# Fitting a minibinder to a bacterial peptidyl-prolyl isomerase

An acidic protein poses a problem of specificity. Its many carboxylates can attract a cationic partner, but attraction alone does not define an orientation, which requires matching shapes and well-placed hydrogen bonds. The target here was such a protein, a bacterial peptidyl-prolyl cis-trans isomerase, and the binder was a 79-residue miniprotein rich in arginine and aromatic residues.

Target sequence: METISDNKIIEIHFTLTDDNGETLDSSTGEGPLAYLHGAENIVPGLEKVLLGKKVGDKFNASIPPEEAYGILQEDLLQTLPKSEFGDDADKIQVGDEFEVETEDGQIVIVTAVEVNDDHVLVDGNHPLAGETLHFDIEVISVREASEEELEHGHPIIESGGCGCS

Starting binder: RIKYYGGRYERLKRAFEELDKYAEKYRNDPEKFFRYYKSKPRSFFREYGATFREFRRGYREFYERNRDIFEEYFRLRRR

Co-folded model of the target and the binder:
């Protein structure tokens, strides 16, 4: 029986929840998630708990932020005056995303996380930074990756499939 | 300078549209396209805040739109 290790294509069914039990993502209705193990296709904590598992294994795992999307980086949080948003200032809602030009001319994407009368707190972190991820997992398939998949760095979805998904 | 950007789904959509532009630009030079493509982080959804479901769907559609350049690249590499 093949076990999960580097350079293999893995399919899993999963449900991901936050600390409040809210579903953040699930493979339900879309078929299993395929990924290339060892290619950073999924967060490191999830790769770690899947290592050595085999088809039919079912388990729960809680992945701390350090092994998931990272801890919150305070230097990616900035307070911006509403005057900088121009005509859009009165329409800003928490969750809205914006392009912001930095002092050195780079464009970054940030999310509004707090909106006050005269300023907006924006966040350049990944939306799941700082979150502990709770997974329910079932291993559906394990196979060697093809040479093309290794070069590509991701599964090639249509290879050998029934056309389901 | 601050521009309203349209949410998480739009971020992922823009990322694949940029890759589509390079696939078209280099449609006759698959090796050059692949150098650009491989310079991107392999965990595409980590960079763009997408769920696994959103990334899976977006990537499938991207691959299907650009199947010819991927298949040509792999054909050339077999020599």

All structures and changes in binding described here were computed, and none was measured at the bench. Each candidate was made from the best design so far and compared with it.

## The binder's helices and termini

The starting design had no reliable modelled pose, so its residues could not be assigned partners on the target. The first candidate, R11L/R67E, replaced an arginine in the binder's first helix with leucine and reversed a charge in the third. The predicted verdict was no appreciable difference. The pose remained uncertain despite the considerable change in charge, and the starting design was retained.

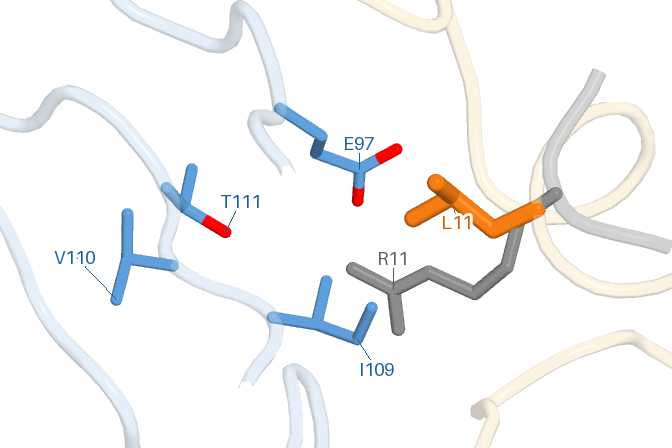
R11L is shown near target E97, I109, V110 and T111, with the old side chain gray, the new one orange and target residues blue. In every panel, a dashed line is a polar contact in that particular model; the text counts only contacts that most of the models share.

F70M exchanged an aromatic ring in the third helix, with no established partner, for a flexible thioether. Relative to the best design so far, it was predicted to disfavor complex formation. No dependable pose emerged, so contacts could not explain the loss.

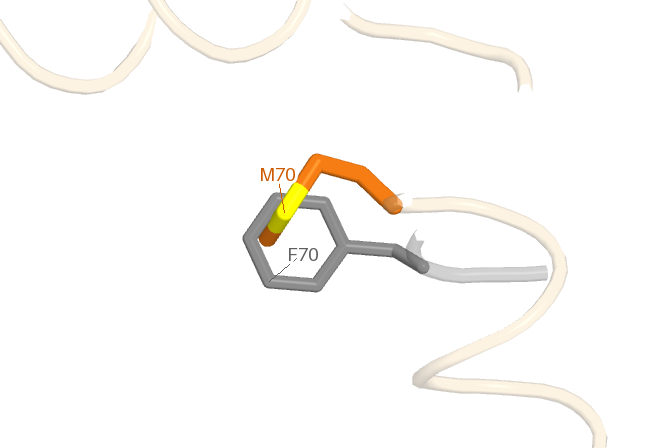
F70M is shown with the old binder overlaid on the new pose and no target residue close enough to draw.

R14I/R42I/F74Q put isoleucine in place of arginines in the first and second helices and made a third-helix position polar. None of these sites had assignable contacts. The computed effect on binding was negative. The placement stayed ambiguous, and no single mutation could be blamed.

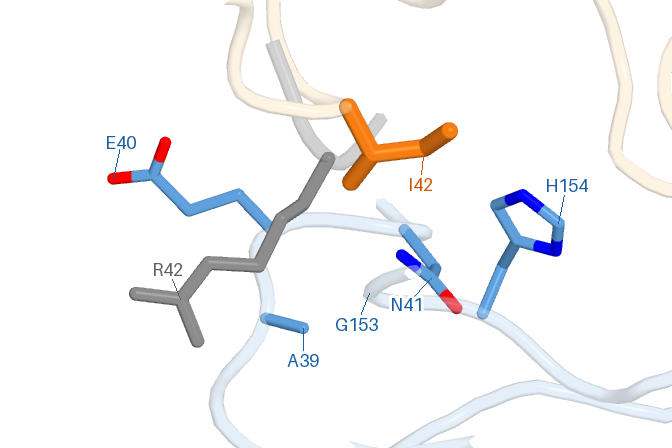
R42I is shown near target A39, E40, N41, G153 and H154.

R1F/F45Q/Y73W made the binder's N-terminal residue aromatic, removed a ring from the second helix and enlarged one in the third, again at sites without known partners. Together these changes decreased the predicted affinity. The model offered no settled interface from which to infer a cause.

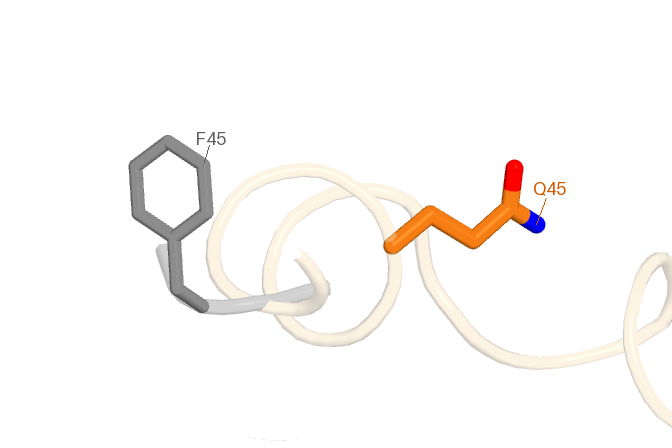
F45Q is shown with the old binder overlaid on the new pose and no target residue within drawing range.

P41Q/F52M replaced a proline in the second helix and a phenylalanine in the following loop, neither yet located against the target. With both in place, the target was predicted to be engaged less well. Glutamine generally suits a helix better than proline does, but this pair still left the pose unresolved.

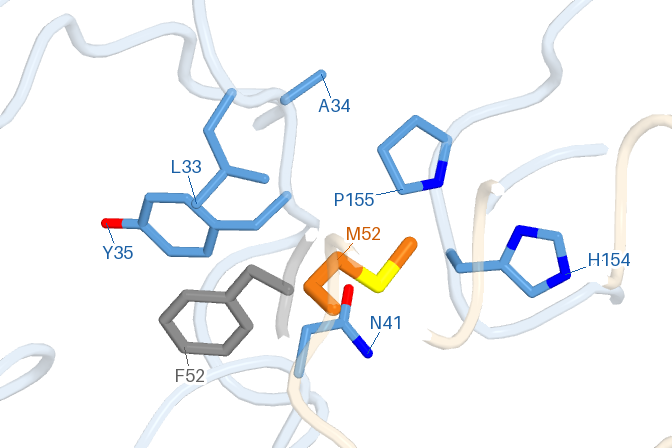
F52M is shown near target L33, A34, Y35, N41, H154 and P155, with the old binder overlaid on the new pose.

F74R introduced a positive charge into the third helix, where the ring had no defined contact. The prediction came out worse. There was still no trustworthy pose, but the result suggested that adding a cation was not sufficient, even against an acidic target.

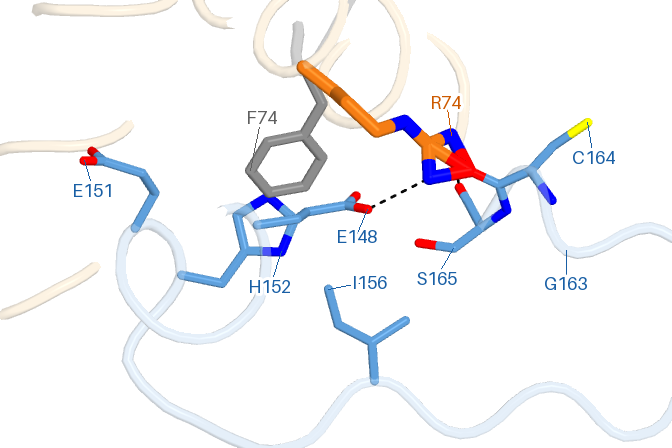
F74R is shown with nearby target residues including E148, E151, H152 and I156.

R14E/Y37F/K38R combined a charge reversal in the first helix with two conservative mutations in the second, all at positions without assigned partners. The combination seemed, in the model, to disfavor complex formation. The binder remained unplaced and the cause unclear, so the starting sequence was still the best design so far.

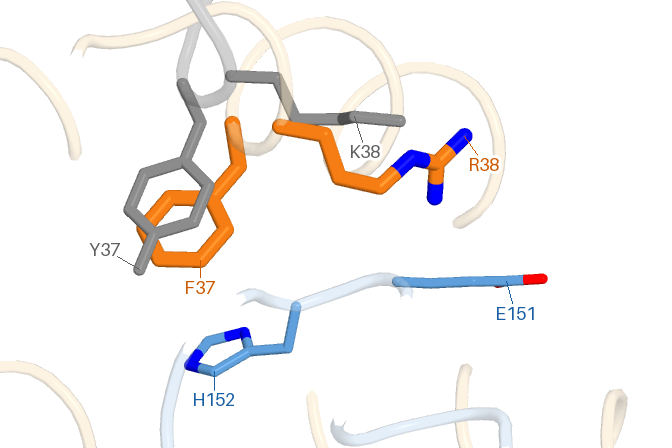
Y37F and K38R are shown near target E151 and H152.

## The strand edge and the surface around target H154

K3R/Y59M exchanged one cation for another in the binder's N-terminal strand and replaced a tyrosine in the third helix. Neither old residue had an identifiable partner. The predicted effect on binding was positive, and both mutations were carried forward.

A defined pose now appeared. Binder R3 formed a backbone-to-backbone hydrogen bond and a salt bridge with E99 in a target strand, while binder M59 packed against target H154. Strand pairing constrains both direction and register, so it may have helped fix the orientation. The contributions of the two mutations could not be separated.

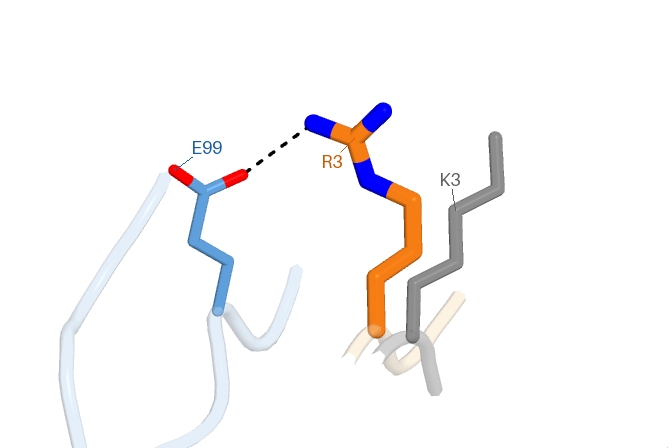
K3R is shown beside target E99.

P41M altered the second-helix proline, which made no persistent contact with the target. This change greatly increased the binder's predicted affinity and was kept.

The methionine itself only grazed target H154, but the pose shifted. Binder F34 came to rest against target E151 and H152, and binder Y37 hydrogen-bonded to target H154. Packing was lost between binder Y5 and target I109, binder Y37 and target H152, and binder T51 and target D25. The benefit was probably indirect, with methionine letting the helix settle differently. Proline removal may not be the whole explanation, since P41Q had accompanied a loss, albeit with another mutation and before a pose was established.

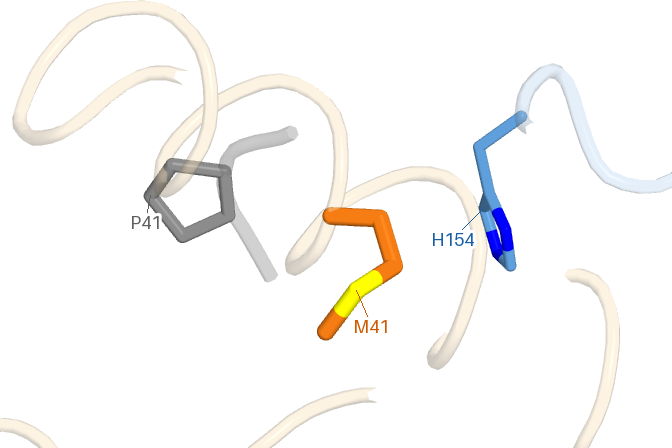
P41M is shown beside target H154.

## The loops, the nonpolar patch and its acidic flanks

R1S/G7T/F52S changed three binder loop positions. R1 had paired through its backbone with target E101, G7 had lightly touched target G95 and D96, and F52 had packed against target L16, D25, Y69 and L128. With these mutations in place, the target was predicted to be engaged better, and the candidate became the best design so far.

Binder S1 kept the backbone pairing and added another hydrogen bond to target E101. Binder T7 only brushed target D96, and binder S52 did the same at target D25. Elsewhere, binder R8 gained a salt bridge to target E97, and binder R53 a hydrogen bond to the backbone of target T28. Giving up the ring may have allowed better polar contacts, although no mutation could be credited alone.

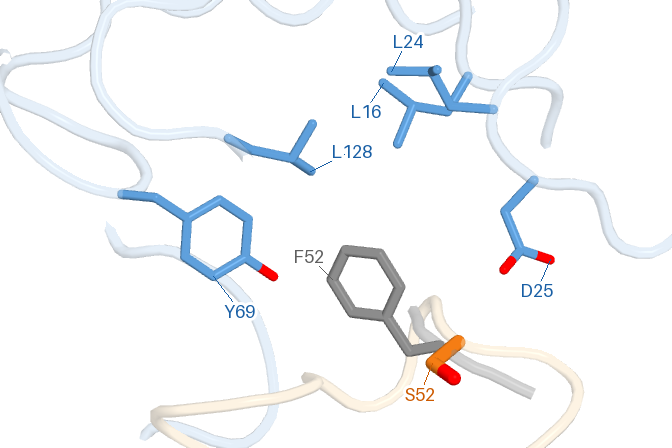
F52S is shown with target L16, L24, D25, Y69 and L128.

T51F enlarged a binder loop residue that sat against target F14, L33 and F135. The computed verdict was worse, and threonine stayed.

The ring kept those partners and also reached target I42 and L46. However, binder Y48 lost its backbone hydrogen bond to target Y69, binder A50 its packing on target N41, and binder R53 its bond to target T28. Phenylalanine suited the patch chemically, but its bulk probably displaced the surrounding loop.

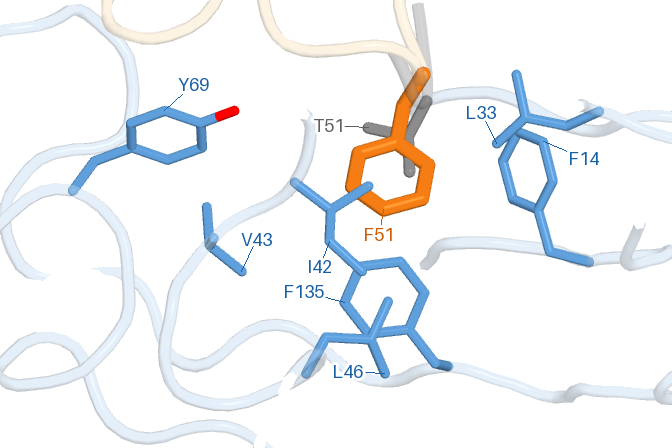
T51F is shown among target F14, L33, I42, V43, L46, Y69 and F135.

R8E/R67H reversed one binder charge and largely removed another. R8, in the first helix, had packed against target E97 and P127 and formed a salt bridge with E97, whereas R67, in the third, had scarcely reached target E158. Relative to the best design so far, the pair was predicted to disfavor complex formation strongly.

Binder E8 made only marginal contact with target E97, and binder H67 had no lasting partner. Binder R57 lost its salt bridge to target E30, and binder T51 its packing on target L33. Gains along the binder's strand, including R3 with target E99 and Y5 with target I109, did not compensate. Placing a carboxylate beside target E97 was the likeliest cause, though it was not tested alone.

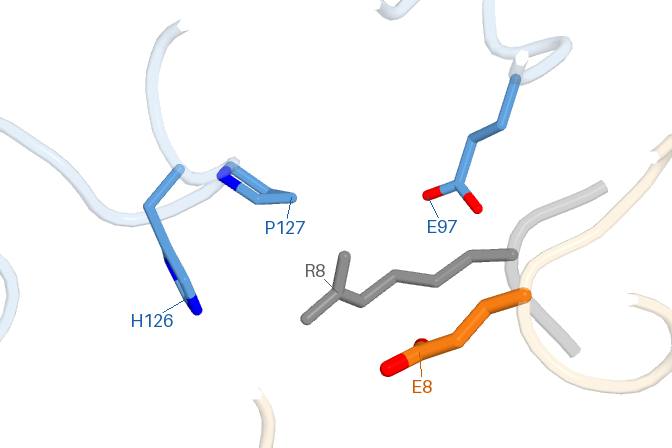
R8E is shown with target E97, H126 and P127.

Y48F/T51F removed a hydroxyl from the second-helix residue whose backbone bonded to target Y69, and replaced the threonine lying on target F14, L33 and F135. The modelled effect on binding was negative.

Binder F51 extended to target I42, V43 and L46, and binder M41 packed against target H154. Yet binder F48 had no stable contact, and binder A50 lost its packing on target L33 and N41, along with its backbone bond to N41. Crowding by F51 again seemed plausible, since the bond to target Y69 had also vanished with T51F alone.

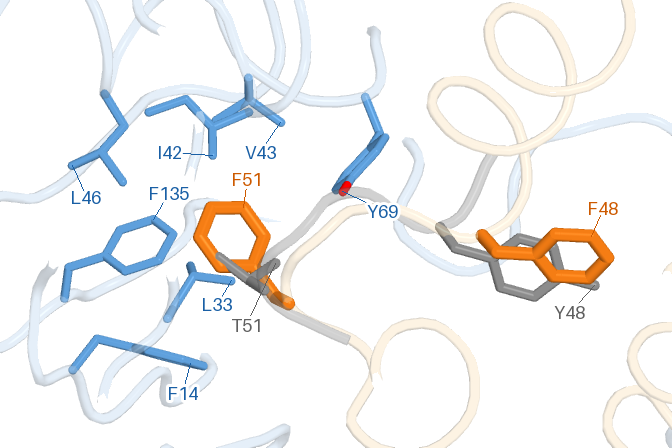
Y48F and T51F are shown with target F14, L33, I42, V43, L46, Y69 and F135.

R11H/F34L/R53Y changed a residue in each binder helix. R11 had packed on target E97 and I109 and formed a salt bridge with E97, and F34 had lain against target E151 and H152. R53 had hydrogen-bonded to target D25, S26 and T28 and formed a salt bridge with target E30. These changes sharply decreased the predicted affinity.

Binder H11 retained only target I109, and binder L34 only target H152. Binder Y53 kept the backbone bond to target D25 and packing on E30, but lost the salt bridge and the other hydrogen bonds. Binder Y4 and Y5 also lost packing on target K91 and E97, respectively. Neither histidine nor tyrosine reproduces arginine's charge and hydrogen-bonding reach, which probably mattered, although blame could not be divided. The earlier tolerance of R11L said little, because that binder had no defined pose.

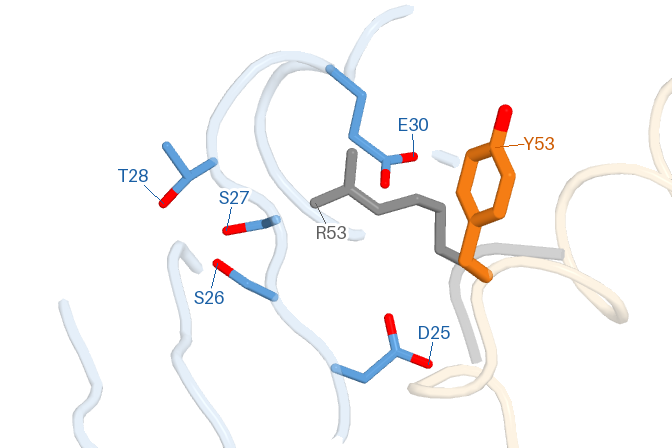
R53Y is shown with target D25, S26, S27, T28 and E30.

K21E/T51F/S52F reversed a first-helix charge that had no steady partner and put rings at adjacent loop positions. Binder T51 had rested on target F14, L33 and F135, while binder S52 had only skimmed target D25. With these mutations in place, the target was predicted to be engaged less well.

Binder E21 remained out of contact, and F52 did not recover its former packing. Binder F51 again added target I42 and L46, and binder R53 gained a salt bridge to target D25. The bond from binder Y48 to target Y69 disappeared once more, consistent with an overfilled site.

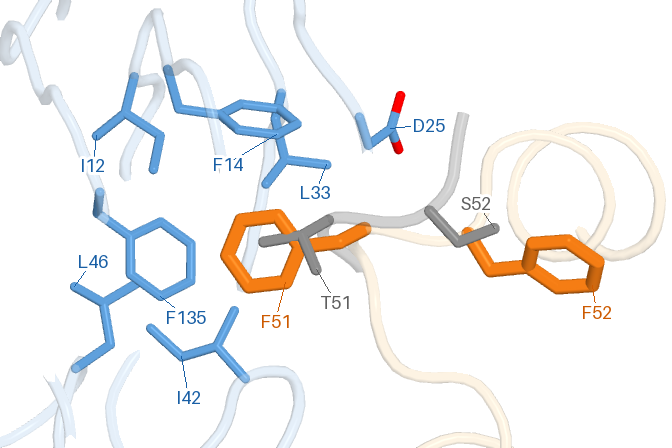
T51F and S52F are shown with target I12, F14, D25, L33, I42, L46 and F135.

## What this target wants from a binder

The best design overall carried R1S/K3R/G7T/P41M/F52S/Y59M. It had a confidently modelled interface and was predicted to bind far better than the starting design.

Final binder: SIRYYGTRYERLKRAFEELDKYAEKYRNDPEKFFRYYKSKMRSFFREYGATSREFRRGMREFYERNRDIFEEYFRLRRR

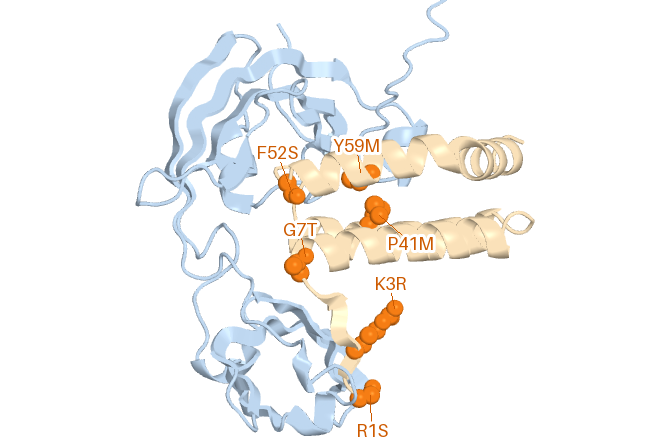
The final complex is shown with the target pale blue, the binder pale orange and the side chains that differ from the start as orange spheres.

The predictions favored an N-terminal binder segment whose backbone paired with target E97, E99 and E101, with binder I2 and Y4 packing around target F98. They also favored arginines facing specific carboxylates: binder R8 and R11 at target E97, and binder R53, R56 and R57 at target E30.

Around target E151, H152 and H154, the preferred design presented aromatic side chains at binder positions 34, 37, 45, 70, 73 and 74, together with M59. Methionine at binder position 41 gave the clearest single predicted gain, apparently by adjusting the pose. At the patch formed by target F14, L33 and F135, the models preferred the compact binder T51, in a loop that also carried the small S52.

The predictions argued against phenylalanine at binder position 51 and, less directly, against an acid facing target E97 or removal of the paired arginines. Extra hydrophobic contact was not favored when it cost the neighboring hydrogen bonds.